# Nanobody mutants against a LytTR family regulator

The target is a LytTR family transcriptional regulator from Syntrophales, possibly a single domain of it.

Target sequence: MPKKSIKELSQELEPNQFWQIHRSTIVNVSKIENVSRSLTGRGILKLKNRPDSLTVSRQYLYLFKQM

Starting nanobody, numbered sequentially rather than by an antibody scheme: EVQLVESGGGVVQPGGSLRLSCVASRITSSLLAVAWYRQTPGNQRDWLATILLGGYSRYADSVKGRFTVSRDNAKNTVYLQMNSLRPEDTALYYCRDLTRNYWGQGTLVTVSS

Predicted structure:
Amino acid sequence: MPKKSIKELSQELEPNQFWQIHRSTIVNVSKIENVSRSLTGRGILKLKNRPDSLTVSRQYLYLFKQM
Amino acid sequence: EVQLVESGGGVVQPGGSLRLSCVASRITSSLLAVAWYRQTPGNQRDWLATILLGGYSRYADSVKGRFTVSRDNAKNTVYLQMNSLRPEDTALYYCRDLTRNYWGQGTLVTVSS
Repeated sequence: MPKKSIKELSQELEPNQFWQIHRSTIVNVSKIENVSRSLTGRGILKLKNRPDSLTVSRQYLYLFKQM
Repeated sequence: EVQLVESGGGVVQPGGSLRLSCVASRITSSLLAVAWYRQTPGNQRDWLATILLGGYSRYADSVKGRFTVSRDNAKNTVYLQMNSLRPEDTALYYCRDLTRNYWGQGTLVTVSS
């Protein structure tokens, strides 16, 4: 079976909205409330209408570098 | 409420260029994700390009290599540079704030000889 990376999957889904933020995580940007930085410098995505947060790993911070 | 206003549309000959602007107002922070779409009569809005706060972008295959999206966060403005325009690029062009799901009113681009 052909293997698909998370990056390839995010581009095959609706590429306008689905972006990889971690080695194993794709986010729909329309669901993000805000983006902030942790004390360790990682990105934290707060989601709309949920208590949960997602981590943006360092290699994906370029997506949100003006945080 | 956020407001998005597109500008820069007009009439251009095939092969020409236009630069569209999308200016955001009534916001407290920079736009996290902005996309450009276009629409012809009787059709759905087609996605063209998305740019994130950090400047990274993606493009639909139909415009890759001809259109470039960019942003100036100090001015709360997103641009769409359209080069090598073709008659099939004639459409009403919209910007959209993807996180707040707001649309601009659109700016008309007409490509005709």

All structures and binding effects described here come from a computer model, not from measurements.

## CDR1, CDR2 and CDR3

The starting nanobody serves as the template, the best design so far, against which a mutant is compared. The first mutant changes glycine 54 to aspartate in CDR2 and arginine 96 to asparagine in CDR3. The model cannot place the template reliably, so neither old residue has known contacts. Predicted binding is weaker. The mutant's position is also uncertain, leaving the loss unexplained, and both mutations are dropped.

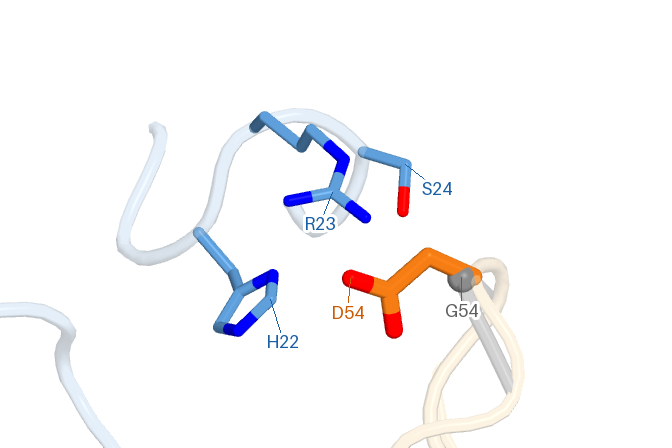
Glycine 54 to aspartate near target His22, Arg23 and Ser24, with the old binder laid onto the new pose (old side chain gray, new one orange, target residues blue). Here and below, any dashes link polar atoms that lie close in one sampled model; some don't hold up in repeat predictions, and the text doesn't count them.

Leucine 53 to phenylalanine and glycine 54 to alanine enlarge two CDR2 neighbors whose partners are likewise unknown. Computed binding goes down, and the template stays. No dependable structure shows which mutation is responsible.

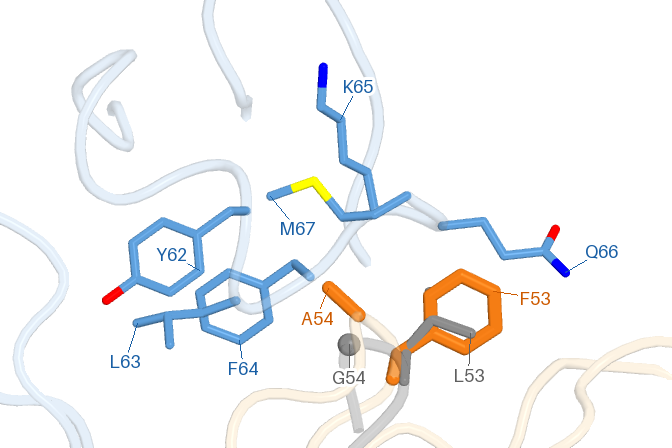
Leucine 53 to phenylalanine and glycine 54 to alanine, beside target residues Tyr62 through Met67.

In CDR1, serine 30 to arginine puts a long, positive side chain in place of a small one with no assigned contacts. Predicted binding is about the same. The binding mode remains unresolved, and the mutation is not kept.

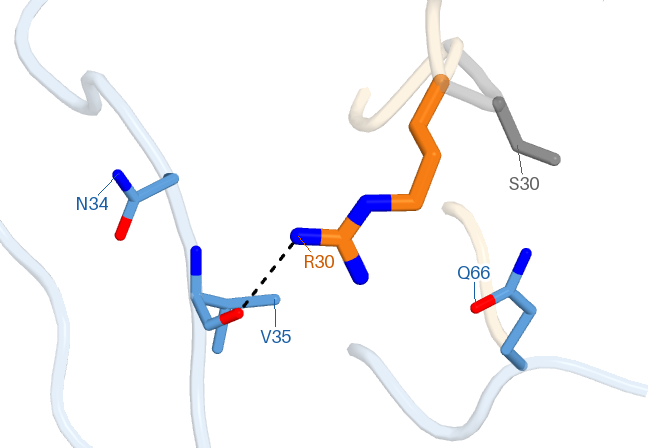
Serine 30 to arginine, with target Asn34, Val35 and Gln66.

Leucine 32 to lysine and glycine 54 to glutamine bring long polar side chains into CDR1 and CDR2 of the same unplaced template. The pair is expected to hurt and is discarded. Losing a hydrophobic side chain or a flexible glycine could each matter, but there are no trustworthy contacts to decide between them.

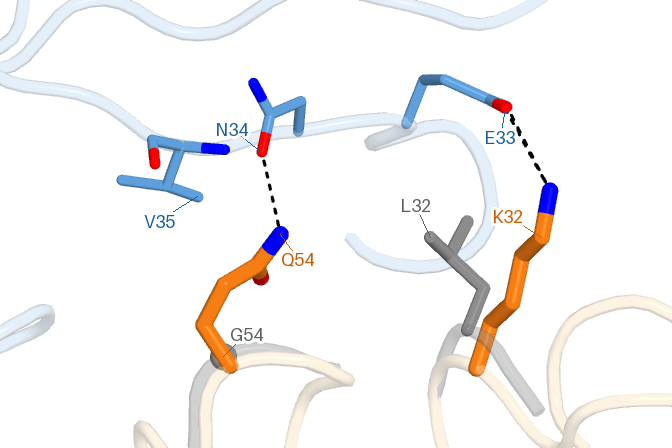
Leucine 32 to lysine and glycine 54 to glutamine, with target Glu33, Asn34 and Val35 and the old binder overlaid on the new pose.

Leucine 98 to methionine exchanges a branched CDR3 side chain, its partners undetermined, for a more flexible one of similar size. The mutation is predicted to be harmless but brings no gain. The model still settles on no clear arrangement, and the template keeps leucine.

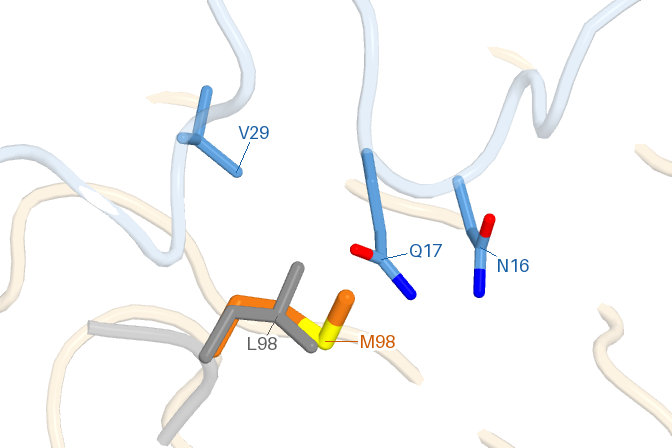
Leucine 98 to methionine, near target Asn16, Gln17 and Val29.

Leucine 32 to aspartate introduces a short, negative side chain into CDR1, where the leucine's contacts are still undefined. This is predicted to weaken binding and is set aside. Although the mutant has no reliable structure, both mutants with a charge here fare worse, which suggests a preference for a nonpolar residue.

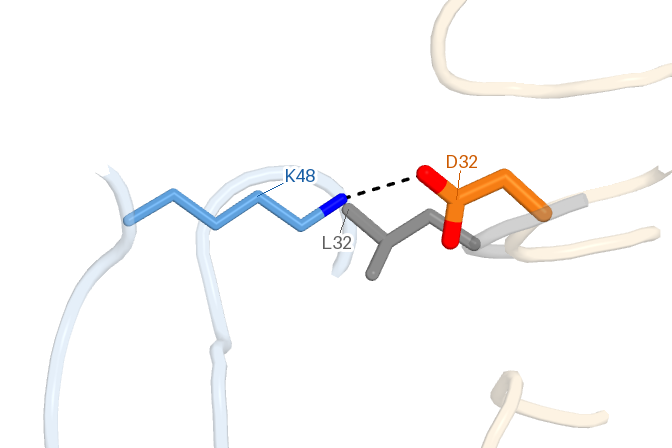
Leucine 32 to aspartate, with target Lys48 and the old binder superimposed on the new pose.

Leucine 32 to isoleucine keeps that same residue's size and hydrophobicity while moving its branch closer to the backbone. Predicted binding is stronger, and this mutant becomes the template. The nanobody now takes a defined position, with its Ile32 against target Ile32, Asn34, Val35 and Phe64. Isoleucine probably fits this largely nonpolar patch better than leucine, and the patch's character would also account for the poor showing of lysine and aspartate.

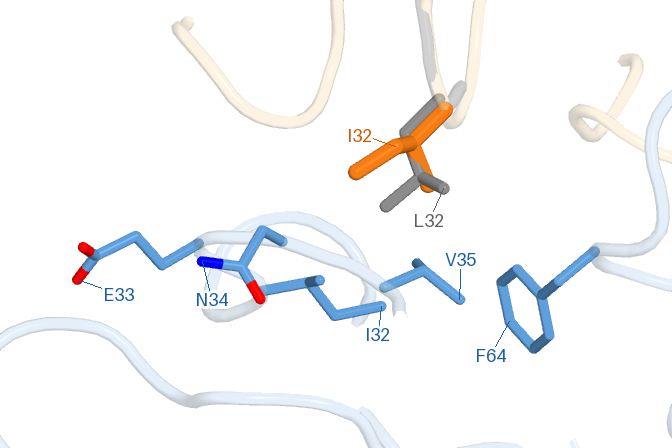
Leucine 32 to isoleucine, among target Ile32, Glu33, Asn34, Val35 and Phe64.

## CDR2 and CDR3 around target Trp19 and Val29

The next mutant combines tyrosine 56 to threonine with leucine 98 to phenylalanine. In the template, Tyr56 rests against target Trp19, Tyr62 and Leu63, while Leu98 touches target Val29. Computed binding goes up, and both mutations enter the template.

The smaller Thr56 retains all three of the tyrosine's partners. Phe98 spreads over target Asn16, Gln17, Val29 and Ser30, and its backbone hydrogen bonds to target Lys48. Binder Thr50 also gains packing against target Asn16. The broader contact may explain the gain, but neither mutation is tested alone.

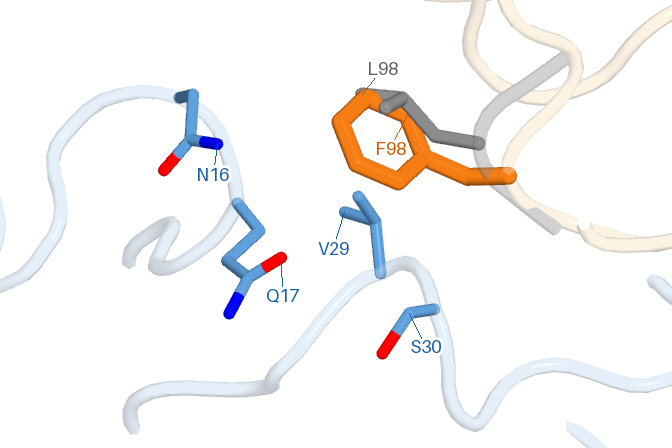
Leucine 98 to phenylalanine, with target Asn16, Gln17, Val29 and Ser30.

Glycine 54 to valine is paired with phenylalanine 98 to leucine. Binder Gly54 forms a backbone-to-backbone hydrogen bond with target Leu63, and Phe98 covers the patch around target Gln17 and Val29. Predicted binding is much weaker, so the template is unchanged. The model no longer finds a convincing complex. A branched valine may disturb the close approach of the two backbones, though the lost aromatic ring could contribute too.

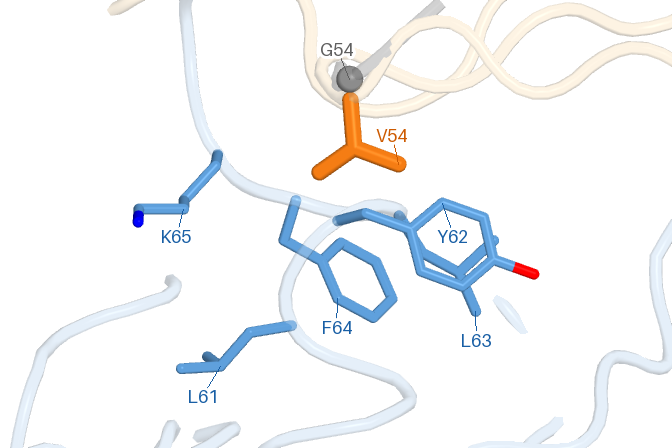
Glycine 54 to valine, with the mutant laid onto the earlier design's pose beside target Leu61 through Lys65.

Leucine 52 to phenylalanine alters a CDR2 residue nestled against target Trp19, Leu63 and Phe64. Computed binding goes down sharply, and the mutation is rejected. The nanobody's placement becomes uncertain. Since both side chains are hydrophobic, shape is the likely problem: the rigid ring may not fit the space that leucine fills.

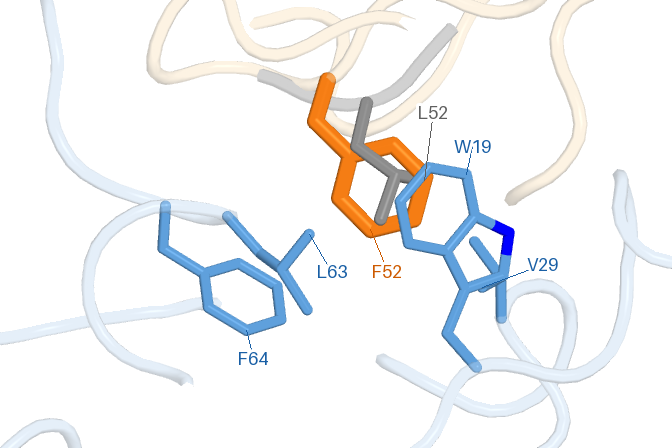
Leucine 52 to phenylalanine, with target Trp19, Val29, Leu63 and Phe64.

In CDR3, phenylalanine 98 to tyrosine comes with threonine 99 to arginine. Both old residues hydrogen bond to target Lys48 through their backbones, and the phenylalanine lies on target Asn16, Gln17, Val29 and Ser30. The pair is predicted to be harmful and is not carried forward.

Tyr98 hydrogen bonds to target Asn16 and keeps the other packing partners, but loses the bond to target Lys48. Arg99 retains its backbone bond and also lies against that lysine, while binder Thr50 stops packing against target Asn16. Neighboring positive charges, or a shift to accommodate the hydroxyl, may outweigh the new contacts.

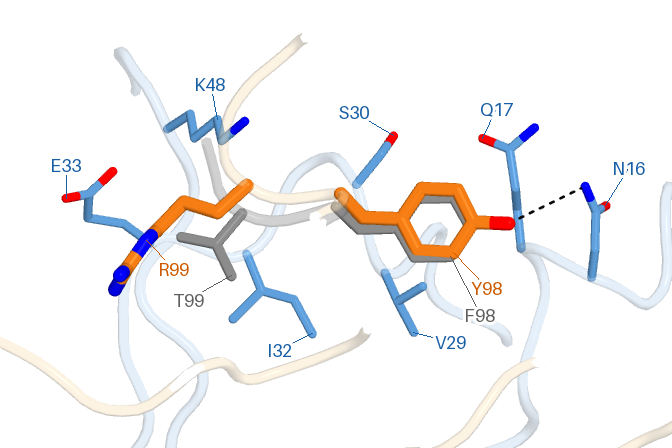
Phenylalanine 98 to tyrosine and threonine 99 to arginine, with target residues including Asn16, Gln17, Val29, Ser30 and Lys48.

Leucine 52 to valine shortens the side chain that meets target Trp19, Leu63 and Phe64. Predicted binding is weaker, and leucine stays. Val52 still touches the target's Trp19 and Leu63 but falls short of its Phe64. Together with the phenylalanine mutant, this suggests a site sized for leucine, where underfilling costs less than overfilling.

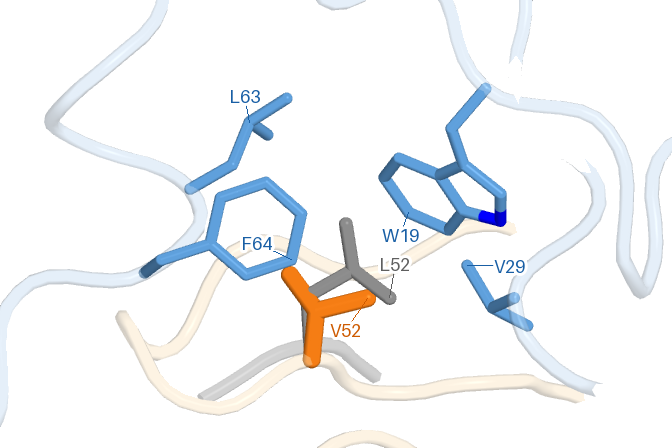
Leucine 52 to valine, with target Trp19, Val29, Leu63 and Phe64.

Another mutant changes leucine 53 to glycine and phenylalanine 98 to methionine. Binder Leu53 leans on target Phe64 and Gln66, while Phe98 spans target Asn16, Gln17, Val29 and Ser30. The combination is expected to hurt, and the template stands.

Gly53 makes a backbone hydrogen bond with the backbone of target Leu63 but has no side chain to pack. Met98 reaches only target Asn16 and Gln17, without the bond to target Lys48, and binder Thr50 loses its packing against target Asn16. The new hydrogen bond apparently cannot repay the contact lost across both loops.

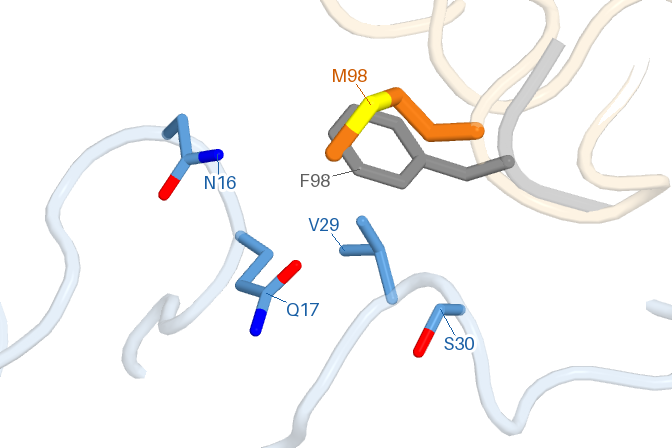
Phenylalanine 98 to methionine, with target Asn16, Gln17, Val29 and Ser30.

Leucine 52 to threonine and arginine 58 to valine change two binder residues that touch target Trp19. The leucine also meets target Leu63 and Phe64. The arginine lies against target Pro15 and hydrogen bonds to target Ser10 and the backbone of target Pro15 and Phe18. Predicted binding is far weaker, and neither mutation is kept. No credible binding mode remains. Threonine is probably too small and polar for the leucine's site, and valine cannot replace the arginine's side-chain hydrogen bonds.

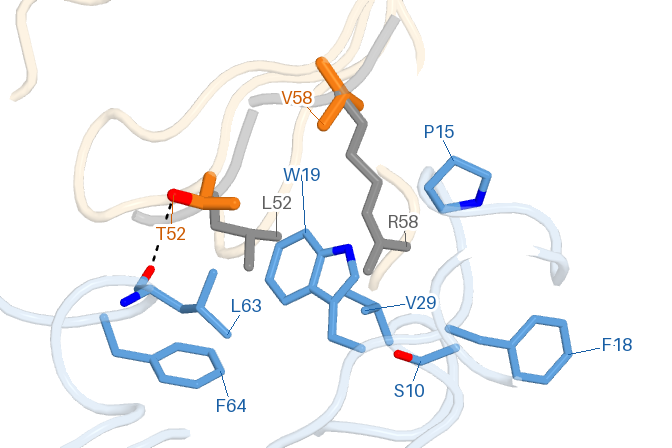
Leucine 52 to threonine and arginine 58 to valine, with target Ser10, Pro15, Phe18, Trp19, Val29, Leu63 and Phe64.

Leucine 52 to aspartate is tested with arginine 96 to serine. The leucine sits in the hydrophobic cluster around target Trp19, whereas the arginine only grazes target Gln17. These mutations are predicted to weaken binding greatly and are dropped. The model cannot position the mutant with confidence. Burying a negative charge among nonpolar residues is a plausible cause, although the serine's share cannot be separated out.

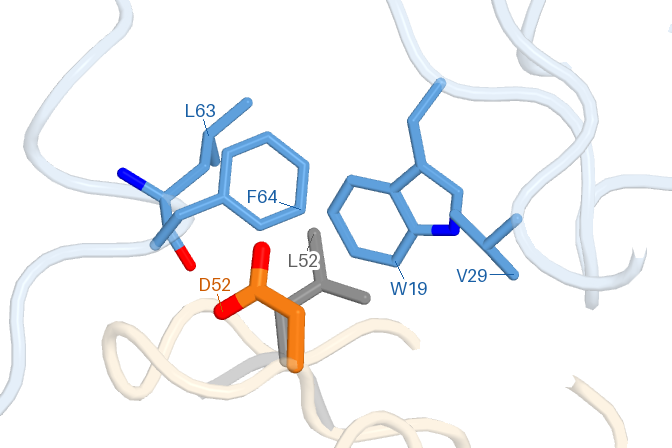
Leucine 52 to aspartate, with the mutant overlaid on the earlier design's pose near target Trp19, Val29, Leu63 and Phe64.

## The surface around target Asn16

Threonine 50 to methionine is combined with phenylalanine 98 to leucine. Binder Thr50 contacts target Asn16 and Trp19 and hydrogen bonds to the backbone of that asparagine. Binder Phe98 covers target Asn16, Gln17, Val29 and Ser30, with a backbone bond to target Lys48. The pair is predicted to strengthen binding, and the mutant becomes the template.

Met50 keeps both packing partners without the hydrogen bond, and Leu98 touches only target Gln17. Binder Arg58 shifts a hydrogen bond from the backbone of target Pro15 to that of target Asn16. In the framework, Tyr37 loses its bond to target Asn16, and Trp47 its contact with target Pro15. The longer methionine may fill the space beside target Trp19 more snugly, but the contacts alone do not explain the gain, and neither mutation can take sole credit.

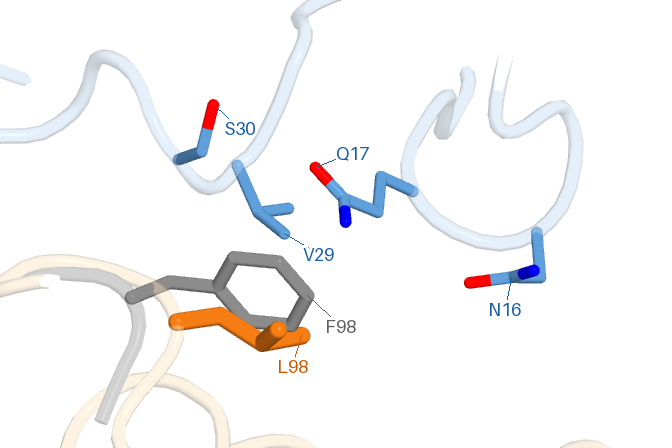
Phenylalanine 98 to leucine, with target Asn16, Gln17, Val29 and Ser30.

## The CDR1 and CDR3 periphery

Serine 30 to aspartate adds a negative charge at a binder position that has no persistent contact with the target. Computed binding goes down, so serine is retained. Asp30 finds no stable partner either, while binder Leu98 moves from target Gln17 to target Val29. The effect may be indirect, as the local contacts offer no explanation.

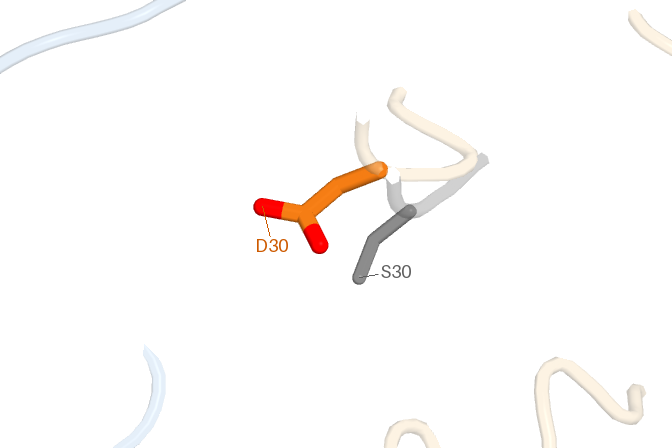
Serine 30 to aspartate, with no target residue near enough to be drawn.

Asparagine 101 to aspartate changes a CDR3 residue that also lacks a lasting target contact. Predicted binding is essentially unchanged, and the template stays. Asp101 remains free of steady contacts, which probably explains the tolerance. Binder Leu52 picks up a contact with target Val29 to no evident benefit.

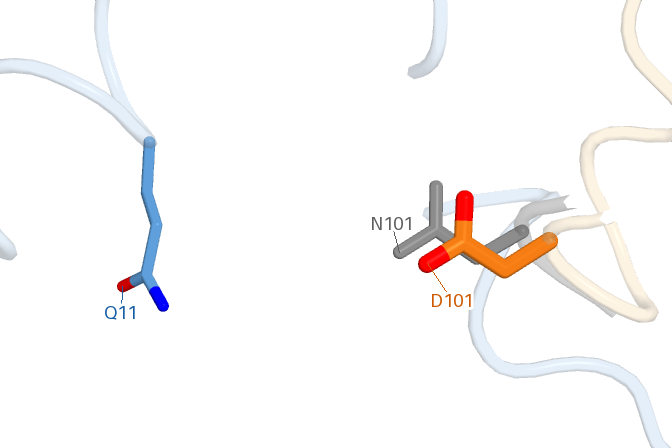
Asparagine 101 to aspartate, with target Gln11.

## The whole interface

The best design carries leucine 32 to isoleucine, threonine 50 to methionine and tyrosine 56 to threonine, with position 98 back at its original leucine. Its predicted binding is far stronger than that of the starting nanobody, and the modelled interface is moderately confident.

Final sequence: EVQLVESGGGVVQPGGSLRLSCVASRITSSLIAVAWYRQTPGNQRDWLAMILLGGTSRYADSVKGRFTVSRDNAKNTVYLQMNSLRPEDTALYYCRDLTRNYWGQGTLVTVSS

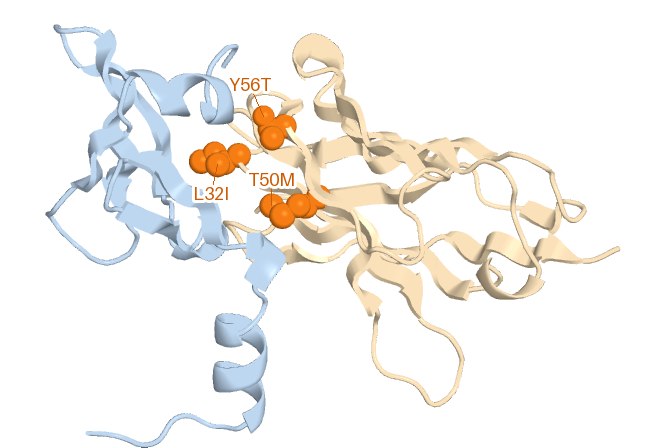
The final complex, with the target pale blue, the binder pale orange and side chains that differ from the start shown as orange spheres.

The predictions favor well-fitted aliphatic side chains against the target's hydrophobic surface. Single mutations give the clearest evidence: isoleucine at binder position 32, against target Ile32, Val35 and Phe64, and leucine at 52, against target Trp19 and Leu63. Binder Met50 and Thr56 add packing around target Trp19, though each arrives in a double mutant, and binder Leu53 covers target Phe64.

Polar contacts surround this core. Binder Gly54 pairs with the backbone of target Leu63, and binder Arg58 bonds to the backbone of target Asn16 and Phe18. Target Glu14 takes a hydrogen bond from binder Tyr37 and a salt bridge from binder Arg96, while the backbone of binder Thr99 holds target Lys48. Binder position 98, beside target Gln17, appears more permissive, since both leucine and phenylalanine occur in improved designs.

The predictions argue against a charge at binder position 32, a larger, smaller or polar residue at 52, and aspartate at 30. Mutants that replace binder Leu53, Gly54, Arg58, Arg96 or Thr99 also show weaker computed binding, so keeping those residues is the safer choice, although each is changed only alongside another mutation.